# Minibinder replacements against an IS200/IS605 family transposase

The target is an IS200/IS605 family transposase from Bacteroidota.

Target sequence: MANTYTQMYVHILFAVSKKECLIKAEWKEEMQRYMAGIIRNKGHRLVAIKAMPDHVHLLINFHTTQSISDLVKDIKGSTSKWINEQGFIQSRFSWQSGYGAFSCDASKPEKEIKYIETQEEYHRDKTVREEYIEILKREAVAYDEAYLFEDVV

Starting binder sequence: MSLRLEPAEAASRARTAEEIERAKRITAAAREEFERNRGNYSEDQQGQYEFAFNRFEELLEEKEERLRRQ

Predicted starting complex, target first:
């Protein structure tokens, strides 16, 4: 059983590289199962996943021994190789560089789970670009409140 | 965090061609600053900065395209 006592939940977000790499309804569920397998094999627990045509949301009960960047690298690298091997699209599939990563309150993950599961409703009138900016502003406020001082990177 | 917030606000608020162009300049300057100092950031931070700048640039391109259609 994965560690369930003091785990950090991380909401991860990343996007396809271009419009020729859109995730189609015909294979998105199979891709989601493939990603779930990667995450499970790395010892983490996938709490929620939703693939949209141009981006993916993951909520992961994150194991502290692997960095977020390493896990994302594994997911993106293995999944893009698999997509290309399956021949799902005519062009070469690739993910855009980078990823969003946001901490989630471990005591109340239900709000974030619902958000991820209802992505179709959310994106009826919003793009992933608008979504990211909203999350970033929200997280910046929460970060300042939690730490009481600015952390300059 | 401060490196992403000014570009995010500028991109989000931009409505006119002038505001979009200004937001593009703010975003480009922030990306250039990030690239000059990339070695000072963890791999986790680098990934998040790259994602952020891509999102801002794409939003501004989308807003610019919408203005052209009017």
């Amino acid at each position: 059983m994965a560690n369930t006592y003091t785990q950090m939940y991380v909401h991860i977000l990343f996007a396809v590289s271009k419009k020729e790499c859109l995730i189609k309804a015909e294979w998105k569920e199979e891709m989601q199962r493939y990603m779930a397998g990667i995450i499970r094999n790395k010892g983490h627990r996938l709490v929620a996943i939703k693939a949209m045509p141009d981006h993916v949301h993951l909520l992961i009960n994150f194991h502290t021994t692997q960095s977020i960047s390493d896990l994302v690298k594994d997911i993106k690298g293995s999944t893009s190789k698999w997509i290309n091997e399956q021949g799902f699209i005519q062009s070469r599939f690739s993910w855009q560089s980078g990823y969003g990563a946001f901490s989630c309150d471990a005591s109340k993950p239900e709000k974030e789970i619902k958000y991820i599961e209802t992505q179709e409703e959310y994106h009826r009138d919003k793009t992933v670009r608008e979504e990211y900016i909203e999350i970033l502003k929200r997280e910046a406020v929460a970060y300042d409140e939690a730490y009481l001082f600015e952390d300059v990177v | 965090m401060s490196l992403r917030l000014e570009p995010a606000e500028a991109a989000s608020r931009a409505r006119t061609a002038e505001e979009i162009e200004r937001a593009k300049r703010i975003t480009a300057a922030a990306r250039e600053e990030f690239e000059r100092n990339r070695g000072n950031y963890s791999e986790d931070q680098q990934g998040q900065y790259e994602f952020a700048f891509n999102r801002f640039e794409e939003l501004l391109e989308e807003k610019e395209e919408r203005l052209r259609r009017q």

Every structure and every change in binding described here comes from computation, not from measurement.

## Trial 1: E9->M/E50->L/F51->Y

In the binder's first helix, E9 grazes the target's K137. In its third helix, E50 brushes the target's S97 and G98, while F51 nestles among L13, F14, G98, Y99, G100 and Y132.

Predicted binding is much weaker than for the starting design, and the variant cannot be placed reliably on the target. Tyrosine may bring a hydroxyl into a snug, largely nonpolar site, though the other two replacements could share the blame.

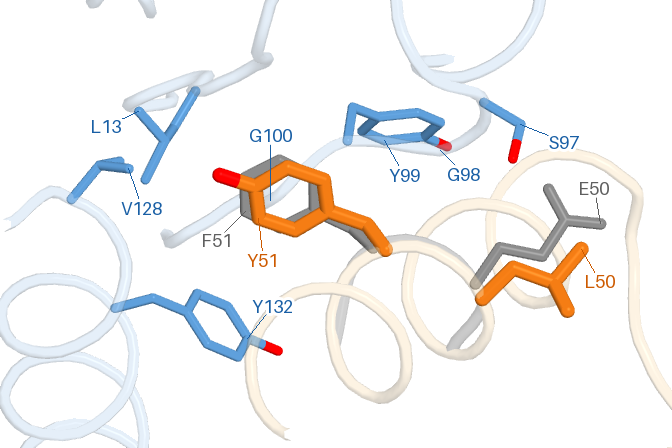
F51->Y and E50->L overlaid on the earlier design's pose near target L13, G98, Y99 and Y132, with old side chains in gray, new ones in orange and target residues in blue. Each close-up shows one of several predicted models, with close polar atoms joined by dashes; the discussion ignores those that don't recur across predictions.

## Trial 2: S12->W/Q45->R/E50->Y

The binder's S12 lies at the fringe of target I133 and K137, Q45 has no consistent partner, and E50 skims target S97 and G98.

The combination is expected to reduce affinity sharply, and no dependable complex emerges. Two large aromatic rings may be too much for the rim of the interface, but their effects cannot be separated from the arginine's.

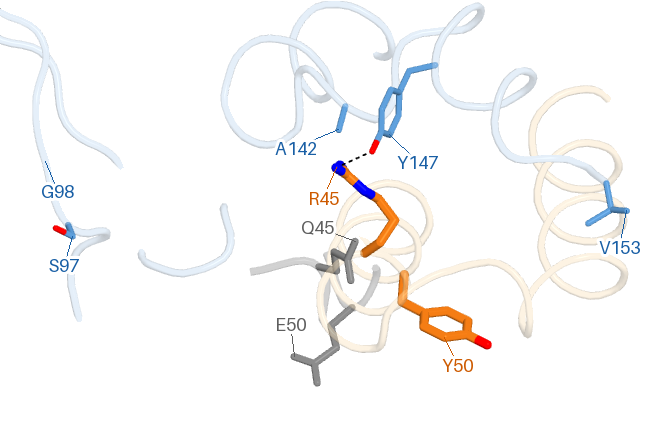
Q45->R and E50->Y with target S97, G98, Y147 and V153.

## Trial 3: Y49->I/N54->T/E58->W

All three sit in the binder's third helix. Y49 makes no lasting contact with the target. N54 rests against target Q96 and hydrogen-bonds to the S97 backbone, while E58 hydrogen-bonds to Q96 and leans on R129.

Predicted affinity is far lower, with the binding geometry left uncertain. A shorter threonine and a bulky tryptophan plausibly disturb the hydrogen bonds to this target loop.

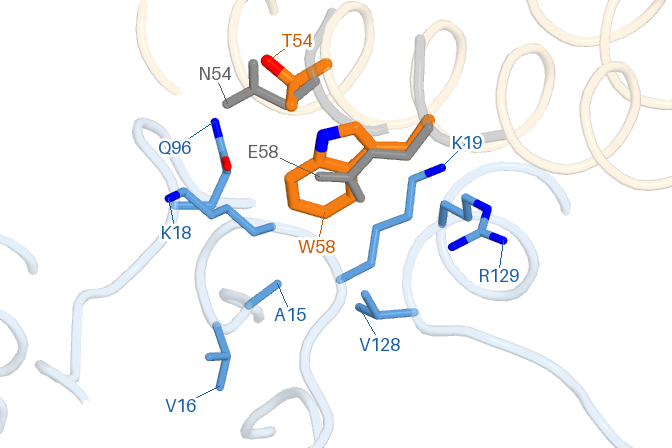
E58->W and N54->T near target K19, Q96 and R129.

## Trial 4: Q48->M

Q48, in the binder's third helix, lies against the target's Y99 and A101, where a loop runs into a strand.

Methionine is expected to reduce affinity, and its placement is unresolved. It has about the reach of glutamine but lacks the amide, which suggests that a polar tip is useful beside the target's backbone here.

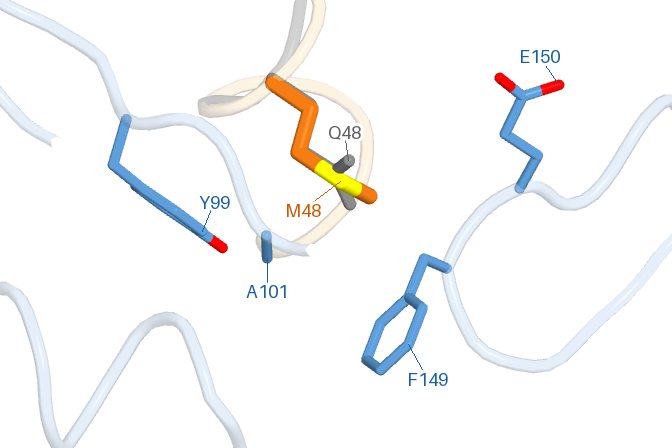
Q48->M beside target Y99, A101 and F149.

## Trial 5: E58->G

This replacement removes the binder side chain that bridges target Q96 and R129.

Predicted binding is weaker, and the model settles on no trustworthy arrangement. Glycine cannot make the hydrogen bond to Q96 or offer a negative charge to R129. It also tends to loosen helices, so either effect could contribute.

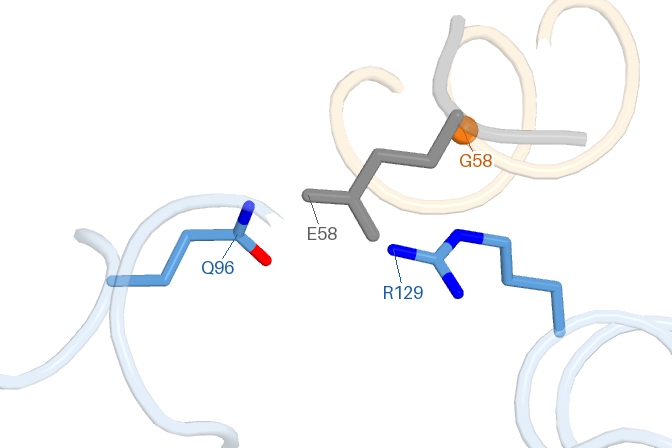
E58->G with target Q96 and R129.

## Trial 6: R4->W

Near the start of the binder's first helix, R4 rests against L136 on a target helix.

With tryptophan, predicted affinity is lower and the docking is uncertain. A nonpolar neighbor like leucine might seem to welcome the ring, but arginine's flexible stem may fit this edge more easily.

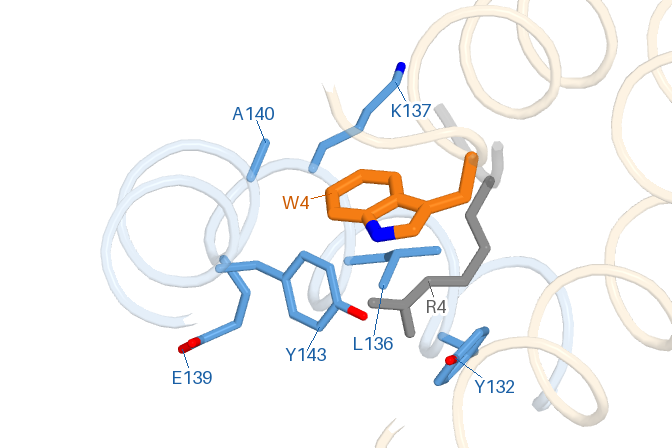
R4->W near target L136, E139, A140 and Y143.

## Trial 7: E58->M

The binder's E58, with its hydrogen bond to target Q96 and its contact with R129, now gives way to an uncharged side chain of similar length.

This is expected to reduce affinity greatly, and no reliable complex forms in the model. Methionine suits helices well, so together with the glycine result it points to the carboxylate as the feature that matters beside Q96 and the positive R129.

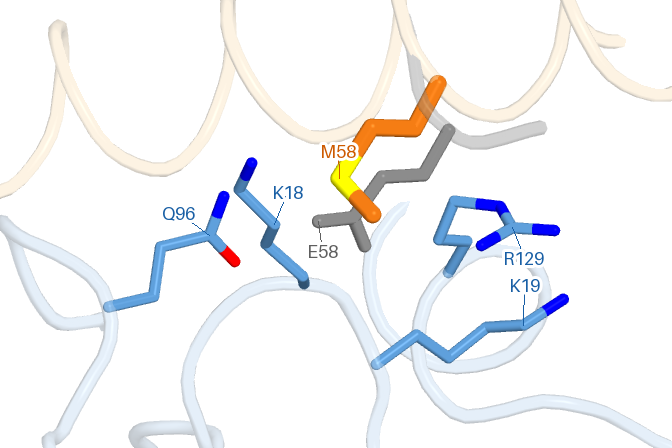
E58->M among target K18, K19, Q96 and R129.

## Trial 8: Y41->R

Y41 sits in the binder loop leading into the third helix and has no regular partner on the target.

Predicted binding is essentially unchanged. Arginine finds no partner either, which probably explains why such different chemistry is tolerated. The starting sequence remains the best design so far.

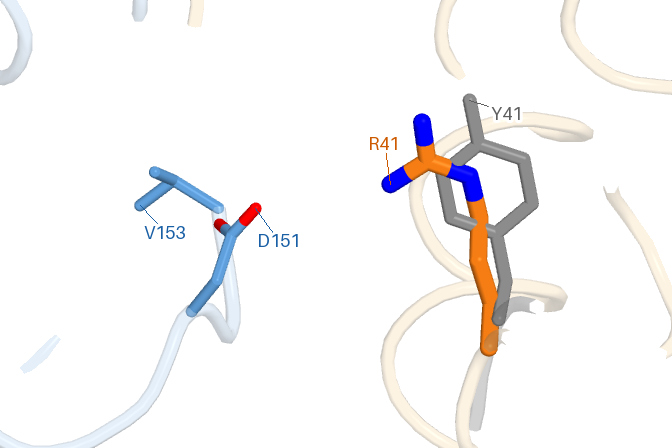
Y41->R with target D151 and V153.

## Trial 9: F51->W/A52->Y/L59->I

The binder's F51 fills the site lined by target L13, F14, G98 to G100 and Y132. Next door, A52 touches Y132, and farther along the helix L59 meets R129.

Predicted affinity falls steeply, and the variant has no well-defined position on the target. Enlarging two adjacent residues in the middle of the interface probably crowds it, although no single replacement is tested alone.

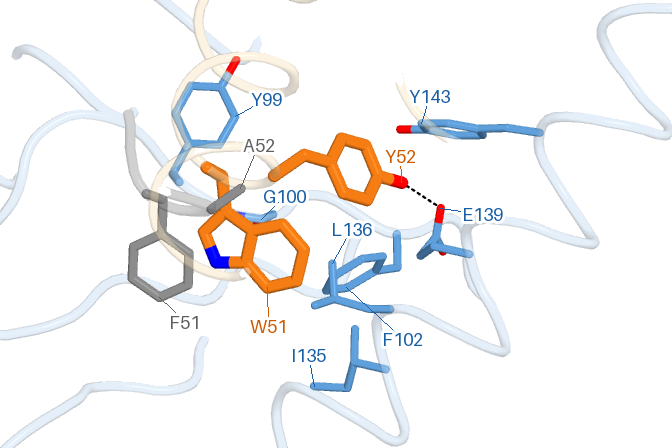
F51->W and A52->Y near target Y99, G100, F102 and L136.

## Trial 10: F53->L/N54->Q

The binder's F53 does not engage the target consistently. Its neighbor N54 touches target Q96 and hydrogen-bonds to the backbone of S97.

The pair is expected to enhance affinity, and this variant becomes the best design so far. Q54 keeps those contacts and adds a hydrogen bond to the S97 side chain, while binder E50 settles against S97. L53 stays clear of the target. The longer amide may help, but leucine could also act indirectly, through the binder's own packing.

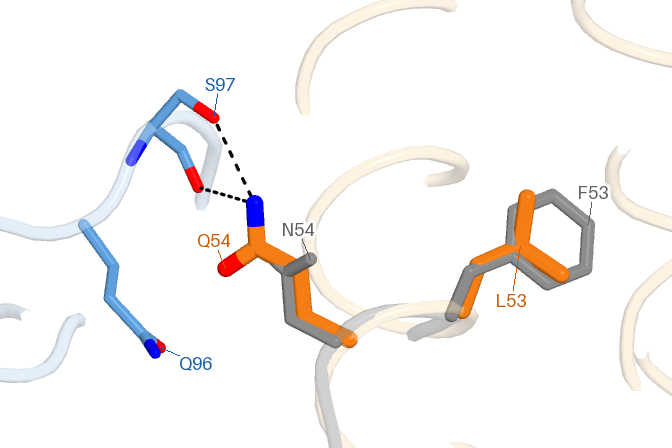
N54->Q and F53->L beside target Q96 and S97.

## Trial 11: D44->H

Near the start of the binder's third helix, D44 hydrogen-bonds to target Y99 and to both the backbone and side chain of S69.

Predicted binding is stronger with histidine, which is carried forward. H44 gives up the S69 bonds, keeps a hydrogen bond to Y99, and lays its ring against I68 and Y99. Binder Q48 trades its packing against Y99 and A101 for a hydrogen bond to the A101 backbone. The likely advantage is a ring that covers nonpolar surface while still serving as a polar partner.

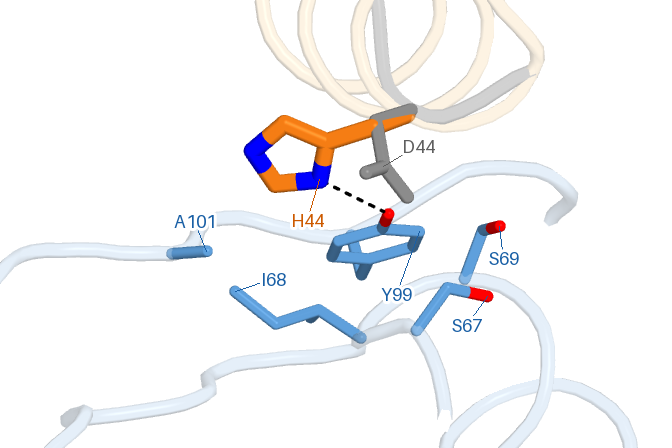
D44->H with target I68, S69, Y99 and A101.

## Trial 12: Q54->N

In the best design so far, Q54 hydrogen-bonds to target Q96 and S97. This replacement restores the original asparagine.

Predicted affinity stays about level, so Q54 is kept. N54 holds on to the S97 backbone and still touches Q96, but loses the side-chain hydrogen bonds. Binder E50 gains contact with target G98, while E58 loses its K19 contact and its salt bridge to R129. Either amide seems to serve, hinting that F53->L mattered in trial 10.

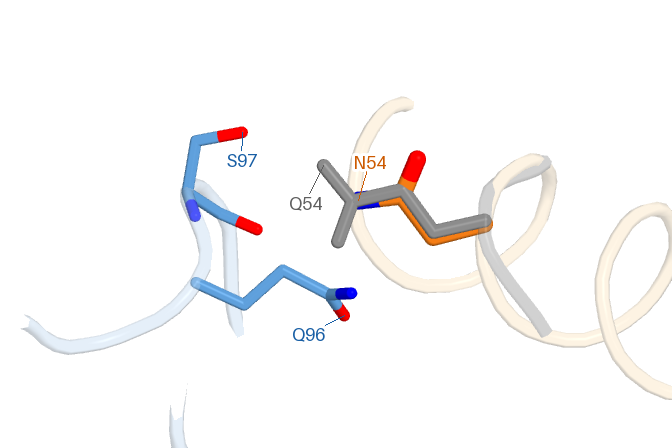
Q54->N next to target Q96 and S97.

## Trial 13: L5->F/S12->I/L59->H

In the binder's first helix, L5 touches target A140 and S12 only skirts I133 and K137. In the third, L59 lies against R129.

Predicted binding is far weaker. Yet each new residue gains contacts: F5 reaches target L136, I12 meets I133 and K137, and H59 touches I133 and hydrogen-bonds to R129. Meanwhile binder R4, F56 and E58 lose their packing against L136, Y132 and R129, respectively. The added bulk may displace neighbors that were already well seated.

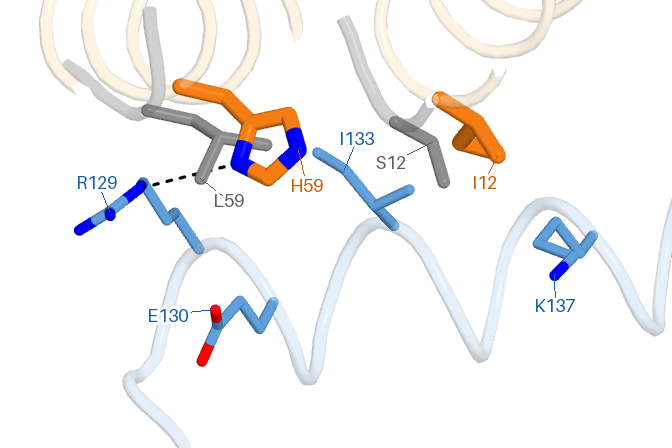
L59->H and S12->I along target R129, E130, I133 and K137.

## Trial 14: G47->H

G47, in the binder's third helix, comes close enough to target Y99 for their backbones to share a hydrogen bond.

Histidine is expected to reduce affinity severely, and the model cannot seat the variant with any certainty. Such a close approach probably depends on glycine having no side chain, so a ring would push the chains apart.

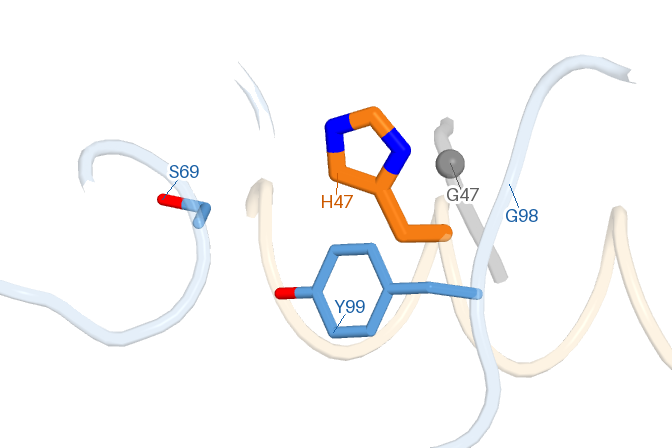
G47->H beside target S69, G98 and Y99.

## Trial 15: S2->E/Q54->K

S2, in the binder's opening loop, has no persistent contact with the target. Q54 hydrogen-bonds to target Q96 and S97, including the S97 backbone.

Predicted affinity is much lower. E2 stays out of the interface, K54 touches Q96 but makes none of the hydrogen bonds, and binder L59 slips off target R129. Lysine is the likelier cause, since it cannot both donate and accept hydrogen bonds as an amide does, though it is not tested alone.

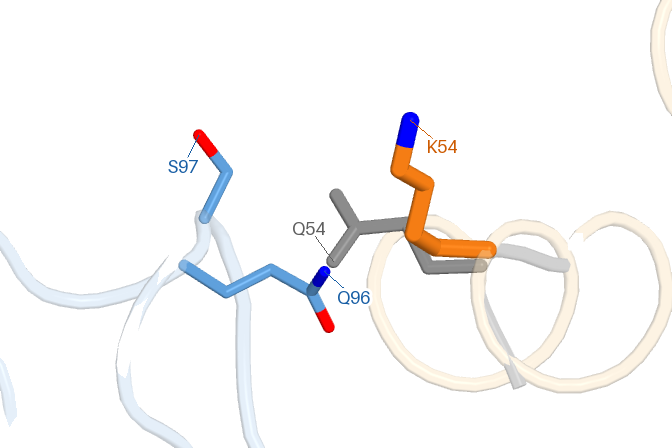
Q54->K with target Q96 and S97.

## Trial 16: T27->V/Q54->N/R55->Q

T27 belongs to the binder's second helix and does not engage the target. Q54 bonds to target Q96 and S97, while R55 hydrogen-bonds to Q96 and lies against R129 and Y132.

Together these are expected to enhance affinity, and all three enter the best design so far. Q55 keeps the arginine's contacts, N54 bonds to the backbone and side chain of S97, and V27 remains off the interface. Binder E50 gains a hydrogen bond to S97, while E58 loses touch with target K19.

Removing a positive charge beside the target's R129 is a plausible explanation. Q54->N made little difference alone, but a contribution from V27 cannot be excluded.

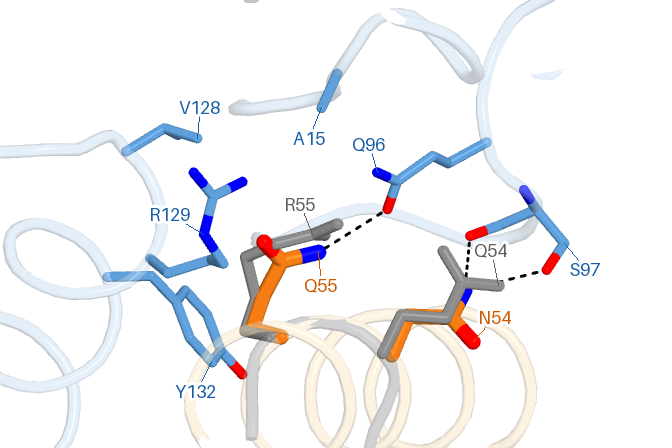
R55->Q and Q54->N among target Q96, S97, R129 and Y132.

## Trial 17: R4->I/Q55->L/L59->V

The binder's R4 touches target L136. Q55 hydrogen-bonds to Q96 and rests on R129 and Y132, and L59 also meets R129.

Predicted binding weakens greatly. L55 and V59 both reach target I133, but the bond from position 55 to Q96 disappears, as does binder E58's packing against R129. I4 leaves L136 for E145 and F149, binder S2 and L3 bond to E145, and H44 picks up D151. These new contacts may reflect a shifted fit that does not repay the losses around Q96 and R129.

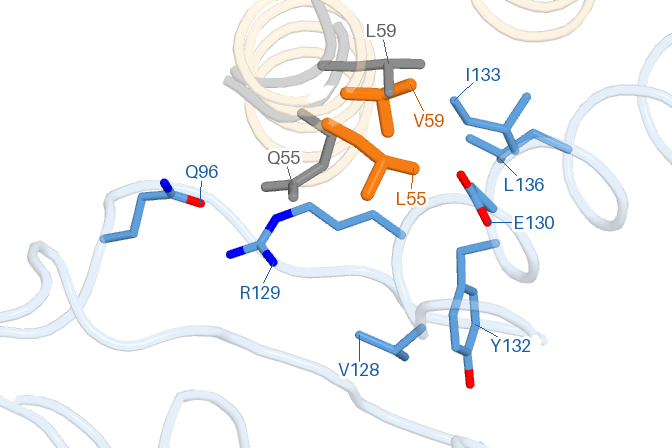
Q55->L and L59->V near target Q96, R129, Y132 and I133.

## Trial 18: Q45->I/N54->R/E58->K

The binder's Q45 has no stable partner, N54 hydrogen-bonds to target S97, and E58 bonds to Q96 and forms a salt bridge with R129.

A large drop in affinity is predicted, with no convincing bound arrangement. Putting two positive side chains near R129 probably turns attraction into repulsion, and the amide that served S97 is gone too.

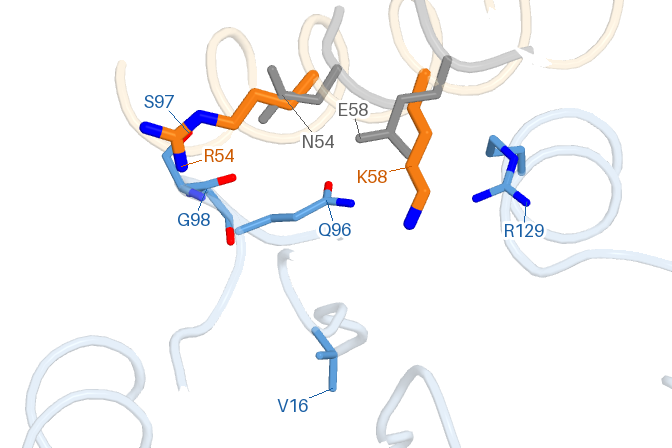
E58->K and N54->R overlaid on the earlier design's pose, near target Q96, S97 and R129.

## Trial 19: R4->Q/N54->F/E58->M

Here the binder's R4 starts against target L136, N54 is bonded to S97, and E58 links Q96 with R129.

Predicted affinity is far lower, and the geometry of the complex is in doubt. E58->M was very costly alone in the starting design and may be enough to explain this. Phenylalanine at 54 also cannot make the asparagine's hydrogen bonds.

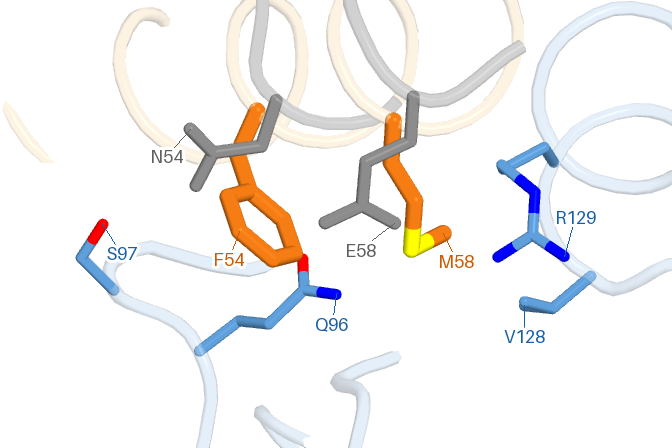
N54->F and E58->M with target Q96, S97, V128 and R129.

## The overall best design

The best design is the one from trial 16, which differs from the start by T27->V/D44->H/F53->L/R55->Q. Its predicted binding is much stronger than that of the starting design, and its interface is modelled with confidence.

Final binder sequence: MSLRLEPAEAASRARTAEEIERAKRIVAAAREEFERNRGNYSEHQQGQYEFALNQFEELLEEKEERLRRQ

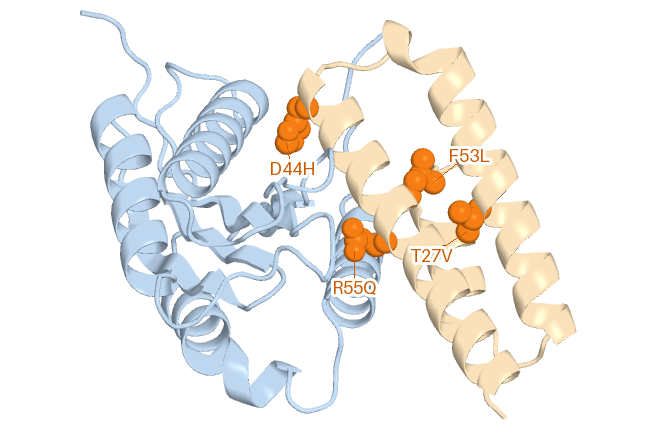
The whole final complex, with the target in pale blue, the binder in pale orange and the side chains that differ from the start as orange spheres.

## What this target wants from a binder

The predictions favor a binder whose third helix lies along the target's Q96 to A101 segment and the helix bearing R129 to L136. At its center, F51 fills the site formed by target L13, F14, A15, G98 to G100 and Y132, supported by A52 against Y132 and F56 against I133 and L136. Position 47 is best left as glycine, for the close approach to Y99. Histidine at 44 suits target I68 and Y99, glutamine at 48 reaches the A101 backbone, and E43 pairs with K73.

Around target Q96, S97 and R129, the predictions favor polar side chains: an amide at 54, glutamine at 55 in the best combination, and glutamate at 58. Binder E50 bonds to S97, while L59 and the acidic E62 meet R129. From the first helix, R4, L5 and E9 cover target L136, A140 and K137, respectively.

The predictions argue against a bulky side chain at 47, tryptophan at 4, methionine at 48 and loss of the carboxylate at 58. With less certainty, because these came in combinations, they also disfavor larger rings at 51 and 52, positive charges at 54 and 58, and nonpolar residues at 54 and 55. Extra contacts at the rim are not expected to help when they come at the cost of established ones.